Designing a minibinder against a colicin-like immunity protein

A tryptophan sits on a helix in the middle of the site considered here, on the self-protective colicin-like immunity protein from Lachnospiraceae. Around its indole ring lie a methionine, a tyrosine, a few basic side chains and several acidic ones.

The target sequence is: MQEYSRILIEQYCMTHRNTKKSKFLWDLVDLSYTMECEPEEWEALQLERYINQERNPELREALEDLDEFLFE

The starting design, an 88-residue minibinder, is: PDFEAELYQLKEDVRKAHSQVWDASDGASPADFAKLRNAKVGFSGKLRAFEEILERGGSDEEAAAALAETFEAKERFEEVLEEVLRNN

Folding the sequences together gives this model.
């Protein structure tokens, strides 16, 4: 997973702190650093929903990178 | 030395550190966020290097040195965290 993708996602989370989406993405990026736990199916489904909704192409690409790293 | 027990505990400490970055960055300057995030990444990076030594069956001397470096990175993260909390 590209470090630039993590930076973009983390910056998005910091600027949108008051949303369930941001807390979810922050925790999922944490998983990508340690890979201590296996990601769960519900997390994959939720990330796919956020990817499908995201209209900013740079952020969508970063979320797709996270999805591929954790789930594929 | 029980390196596997230390690895397990340090993985929990890295997860805690990620949550601490989230909490401490509320209302912090972009510079303070970047400092804290970079210190956390440094800590997780040293932990990953320690884990890799254990996975390949490195010597006790190699493992002990990597463990010490990981503790140092954790301490540096905690120092940056305290600084950011004092600033906000």
């Amino acid at each position: 997973m590209q470090e630039y993708s993590r930076i973009l996602i983390e910056q998005y989370c910091m600027t949108h702190r008051n949303t369930k989406k941001s807390k979810f993405l922050w925790d999922l990026v944490d998983l990508s650093y340690t890979m201590e736990c296996e990601p769960e199916e519900w997390e994959a489904l939720q990330l796919e929903r956020y990817i499908n909704q995201e209209r900013n192409p740079e952020l969508r690409e970063a979320l797709e990178d996270l999805d591929e790293f954790l789930f594929e | 030395p029980d390196f596997e027990a230390e690895l397990y505990q340090l993985k929990e400490d890295v997860r805690k550190a990620h949550s601490q970055v989230w909490d401490a960055s509320d209302g912090a300057s972009p510079a303070d966020f970047a400092k804290l995030r970079n210190a956390k990444v440094g800590f997780s990076g040293k932990l990953r290097a320690f884990e890799e030594i254990l996975e390949r069956g490195g010597s006790d001397e190699e493992a002990a040195a990597a463990l010490a470096e990981t503790f140092e990175a954790k301490e540096r993260f905690e120092e940056v965290l305290e600084e950011v909390l004092r600033n906000n």

All the complexes are computer models, and every outcome is a prediction drawn from them, with nothing measured.

The binder presents two helices. On the first, His18 and Val21 rest against that tryptophan, the target's Trp26, while Trp22 lies between it and the target's Met14. On the second, Phe33 also meets these two residues, and Arg37 pairs with the target's Glu3 and Glu10. Each candidate is made from the running best and compared with it, beginning with this design.

The first candidate carries H18F and S25W, and is expected to reduce affinity. The binder's His18 hydrogen-bonds to the target's Trp26 and lies against Asp30, whereas Ser25 only grazes the target's Met14 and Arg17. Phenylalanine keeps a ring but lacks the nitrogens of histidine, and tryptophan adds much bulk at position 25. Either could be responsible, since the variant cannot be placed reliably on the target.

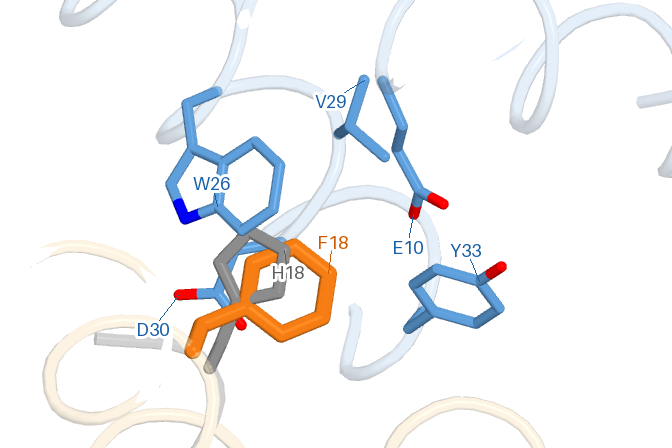
H18F is shown with the old side chain in gray, the new one in orange, and the target's Glu10, Trp26, Val29, Asp30 and Tyr33 in blue. These views use one predicted model apiece and draw its polar contacts as dashes; some don't hold up in repeat predictions, and the text doesn't count them.

W22E with F33L is predicted to destabilize the complex. The binder's Trp22 spreads over the target's Cys13, Met14, Arg17, Ser22, Lys23 and Trp26, with Phe33 covering the adjoining surface. The new pose is uncertain, but exchanging two aromatic rings for a carboxylate and a smaller aliphatic group probably leaves this patch poorly covered.

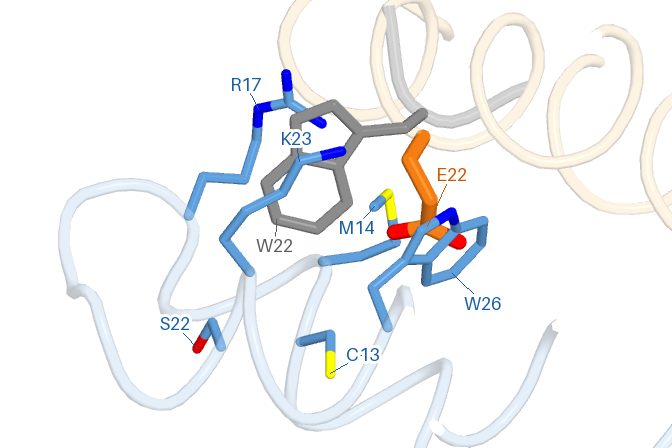
W22E is overlaid on the earlier design's pose, among target residues including Met14, Lys23 and Trp26.

Combining R15L and H18E is expected to reduce affinity sharply. The binder's Arg15 has only glancing contact with the target's Asp30 and Glu36, and the variant gives no dependable pose. Together the mutations remove a positive charge and add a negative one near Asp30, so repulsion may compound the loss of the histidine ring.

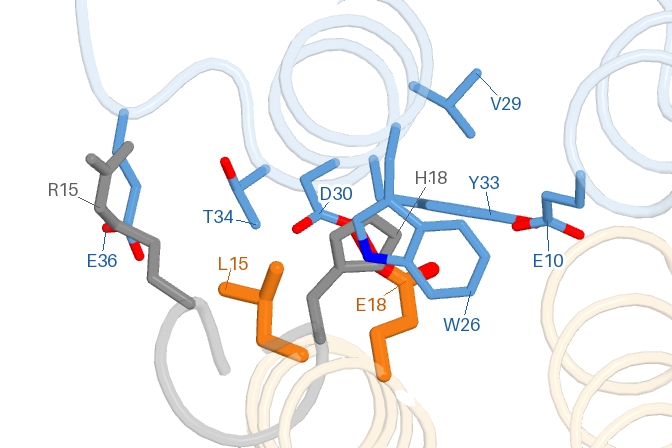
H18E and R15L appear with target residues including Trp26, Asp30 and Glu36.

R15H with the same H18E is predicted to destabilize the complex, though less severely. Again the binding geometry is unresolved. Only position 15 distinguishes these two candidates, which suggests that, alongside Glu18, a polar histidine suits the acidic surroundings better than leucine. The starting design remains the running best.

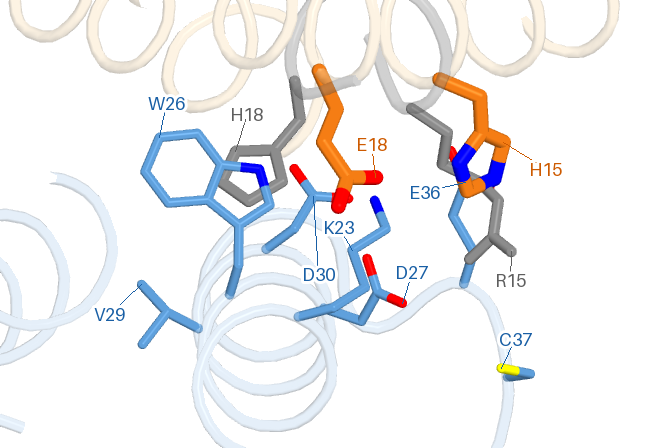
H18E and R15H are drawn with target residues including Trp26, Asp27, Asp30 and Glu36.

The pairing of K11L and R37F is expected to enhance affinity. On the second helix, Arg37 gives up its two salt bridges and a hydrogen bond to the target's Tyr33, and the phenylalanine lies against the target's Glu10 and Gln11. On the first, Lys11 leaned on the target's Glu36, while leucine merely brushes Tyr33 and Thr34. The whole binder shifts, bringing its Val14 onto Tyr33 and its Arg15 onto Asp30 and Thr34, at the cost of some contact with the target's Cys13 and Arg17. The benefit may come from this new seating, and both mutations are carried forward.

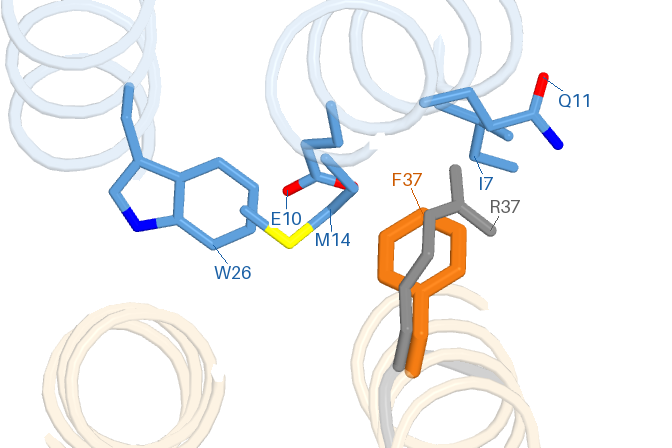
R37F is shown with the old binder superposed on the new pose, near the target's Ile7, Glu10, Gln11, Met14 and Trp26.

E12R and R48D together are predicted to stabilize the complex greatly. The binder's Glu12, on the first helix, held a negative charge close to the target's Glu36. Arginine turns that repulsion into a salt bridge and also rests on the target's Thr34. On the second helix, Arg48 scarcely reached the target's Met1 and Glu3, and aspartate now contacts Glu3 despite their like charges. Chemistry points to position 12 as the likelier source of the gain, although the two are not tested separately. Both enter the running best.

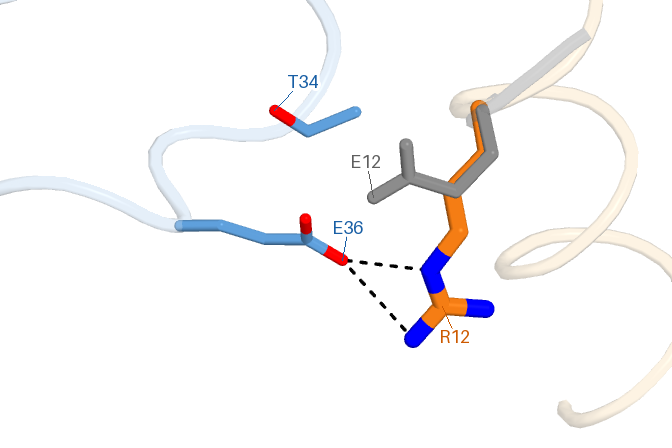
E12R is seen beside the target's Thr34 and Glu36.

A candidate with G45R and D48V is expected to reduce affinity. Arginine reaches the target's Ile7 from a second-helix position where glycine made almost no contact, and valine stays against the target's Glu3 without the charge conflict. Both look harmless, so the contacts do not explain the result.

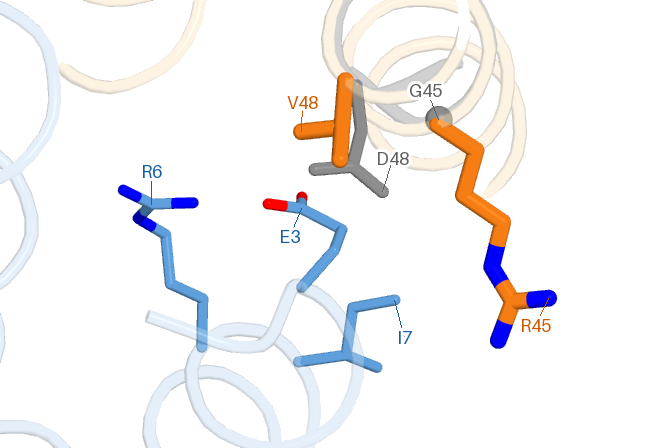
D48V and G45R are displayed with the target's Glu3, Arg6 and Ile7.

With R12H and V41L, predicted affinity is essentially unchanged. Histidine keeps the contacts with the target's Thr34 and Glu36, replacing the salt bridge with a hydrogen bond. The second helix's Val41 sat against the target's Ile7, whereas leucine only skims Ile7 and Glu10. A full positive charge thus seems dispensable at position 12, but neither mutation is kept here.

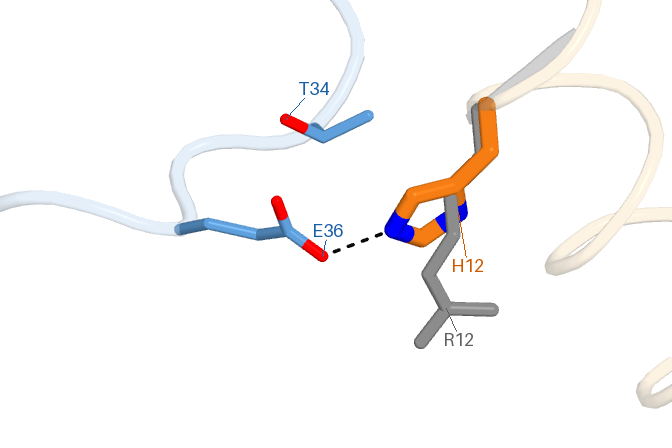
R12H is pictured next to the target's Thr34 and Glu36.

R12E plus S44A is predicted to destabilize the complex markedly. The restored glutamate loses the salt bridge to the target's Glu36 and finds no lasting partner. Alanine, on the second helix, touches the target's Tyr33 but cannot make the serine's hydrogen bond to Glu3. Losing these polar links apparently outweighs a new salt bridge from the binder's Asp48 to the target's Arg6.

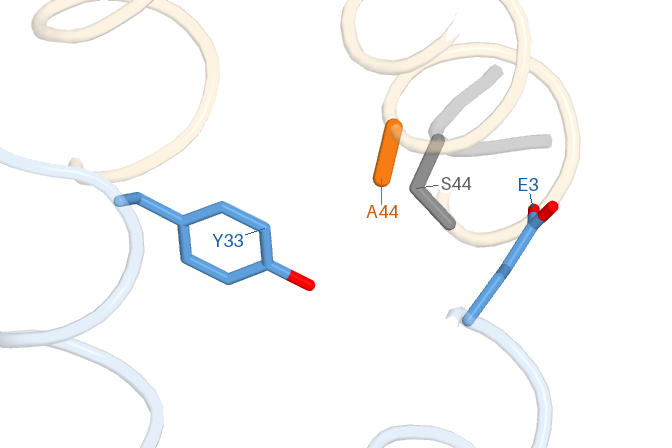
S44A is drawn with the target's Glu3 and Tyr33.

R12H, this time with R15K, is expected to enhance affinity. His12 again hydrogen-bonds to the target's Glu36. Lys15 preserves the arginine's salt bridge to the target's Asp30, and trades contact with Leu31 and a hydrogen bond to Thr34 for contact with Tyr33 and a hydrogen bond to the Asp30 backbone. The binder's His18 now reaches that backbone too, and its Lys40 settles against the target's Glu10. The shorter side chains may allow a closer fit, and this candidate becomes the running best.

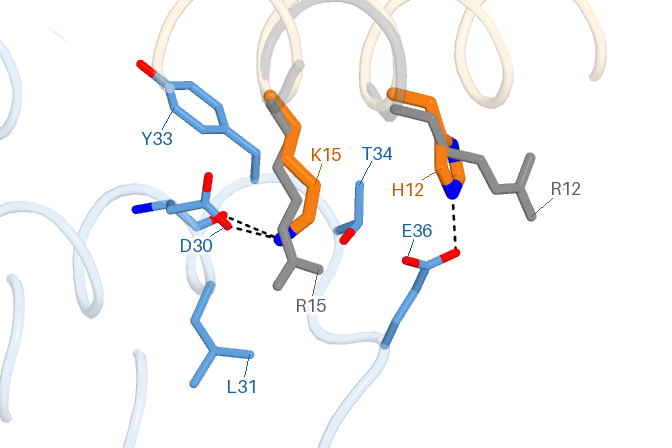
R15K and R12H are shown with the target's Asp30, Leu31, Tyr33, Thr34 and Glu36.

Introducing V14Y and K40R is expected to reduce affinity substantially. Both original residues meet the target's Tyr33, Val14 through nonpolar contact and the second helix's Lys40 through a hydrogen bond, and the lysine also bridges the target's Glu3 and Glu10. Larger replacements could crowd this junction, but without a trustworthy pose that remains a guess.

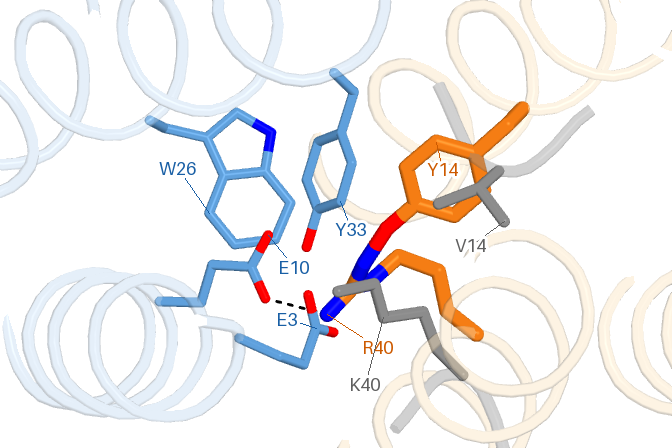
K40R and V14Y appear alongside the target's Glu3, Glu10, Trp26 and Tyr33.

H12K with W22Y is predicted to destabilize the complex strongly. Lysine loses the histidine's hydrogen bond and hardly engages the target's Thr34 or Glu36, so positive charge alone appears insufficient to hold this contact. Tyrosine still meets the target's Lys23 and Trp26, but its single ring misses Met14 and Ser22, which the indole covered. Both losses plausibly contribute.

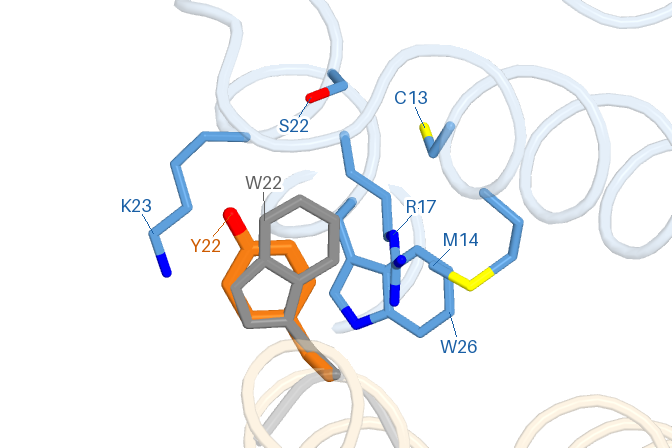
W22Y is set among the target's Cys13, Met14, Arg17, Ser22, Lys23 and Trp26.

The combination of L11K and K40G is expected to reduce affinity by a wide margin. Position 11 stays at the fringe with either side chain. Glycine, however, removes the salt bridges to the target's Glu3 and Glu10 and the hydrogen bond to Tyr33, and it is a poor helix former. The binder's Lys15 and His18 also each lose a hydrogen bond to the target's backbone. K40G is the more likely culprit, though it is not isolated.

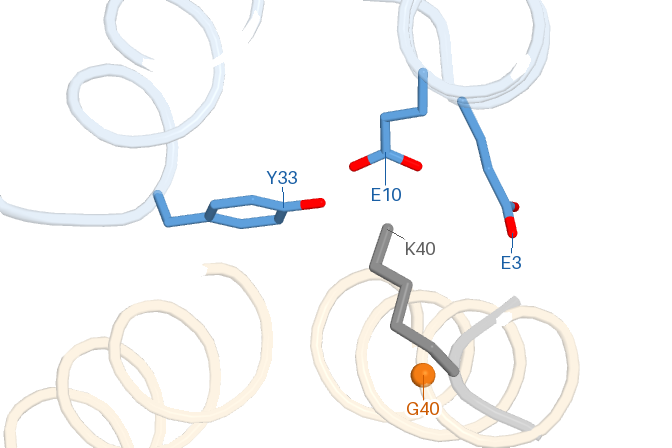
K40G is viewed with the target's Glu3, Glu10 and Tyr33.

K15I and H18R are predicted to leave the complex about as stable as before. Isoleucine still lies against the target's Asp30, Tyr33 and Thr34, but forfeits the lysine's polar bonds. Arg18 stays on the target's Trp26 and forms salt bridges with Glu10 and Asp30, while the binder's Val21 and Lys40 lose contacts. Gains and losses seem to cancel, and the running best stands.

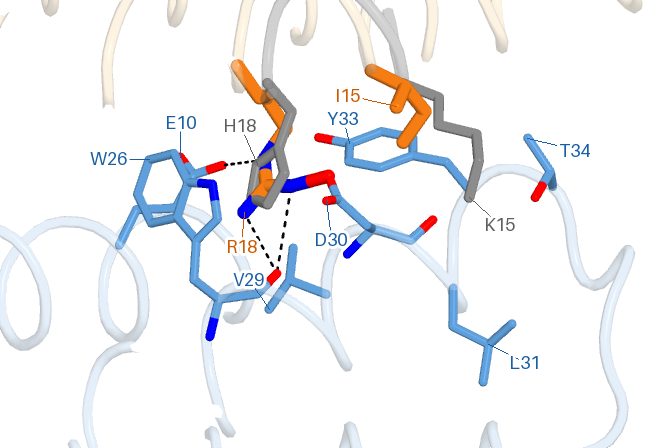
H18R and K15I are shown with target residues including Glu10, Trp26, Asp30 and Tyr33.

W22I together with S25A is expected to reduce affinity. Of the target surface that tryptophan covered, isoleucine retains only Trp26. One helical turn along, alanine loses the serine's hydrogen bond to the target's Arg17. The smaller side chains probably loosen this end of the first helix from the target.

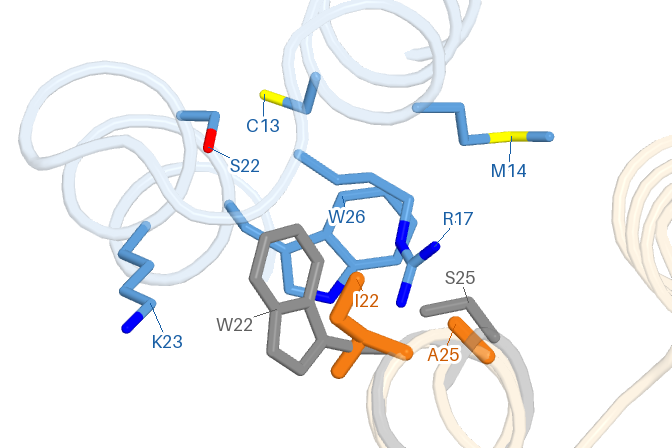
W22I and S25A are pictured with target residues including Met14, Arg17 and Trp26.

For K15R with F33T, little change in affinity is expected. Arginine keeps the lysine's bonds to the target's Asp30 and adds one to Thr34. Threonine largely withdraws from the target's Met14, but the binder's Val21 now contacts that methionine and its Trp22 reaches the target's Cys13, perhaps in compensation. Neither mutation is retained.

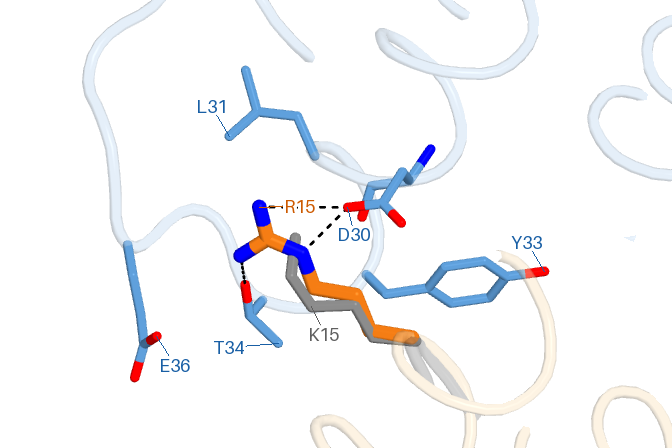
K15R is drawn beside the target's Asp30, Leu31, Tyr33, Thr34 and Glu36.

The best design overall is the candidate made with R12H and R15K. It differs from the start by K11L, E12H, R15K, R37F and R48D, has a confidently modelled interface, and is predicted to form a far more stable complex.

Its sequence is: PDFEAELYQLLHDVKKAHSQVWDASDGASPADFAKLFNAKVGFSGKLDAFEEILERGGSDEEAAAALAETFEAKERFEEVLEEVLRNN

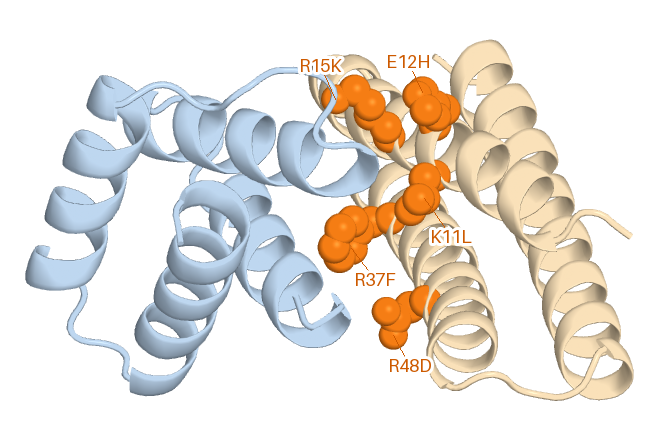
The whole final complex is shown with the target in pale blue, the binder in pale orange, and side chains that differ from the start as orange spheres.

Against this target, the predictions favor a binder that covers Trp26 and Met14 and offers hydrogen-bond donors or positive charges to the surrounding acids. At the center of the first helix, that means tryptophan at binder position 22 and histidine at 18, where arginine is tolerated in company with Ile15. Position 12 does best with histidine or arginine facing the target's Glu36, and position 15 with lysine or arginine facing Asp30. The binder's Val14 rests on the target's Tyr33, and its Ser25 and Asp26 attend to Arg17. On the second helix, the favored arrangement has Lys40 between the target's Glu3 and Glu10, Ser44 bonded to Glu3, and Phe37, introduced together with Leu11, against Glu10 and Gln11.

Because the mutations come in pairs, the cautions about single positions are inferences. The predictions argue against glutamate at binder positions 12, 18 and 22, lysine at 12, phenylalanine at 18, smaller replacements for Trp22, added bulk at 14 and 40 together, and removal of the Lys40 side chain.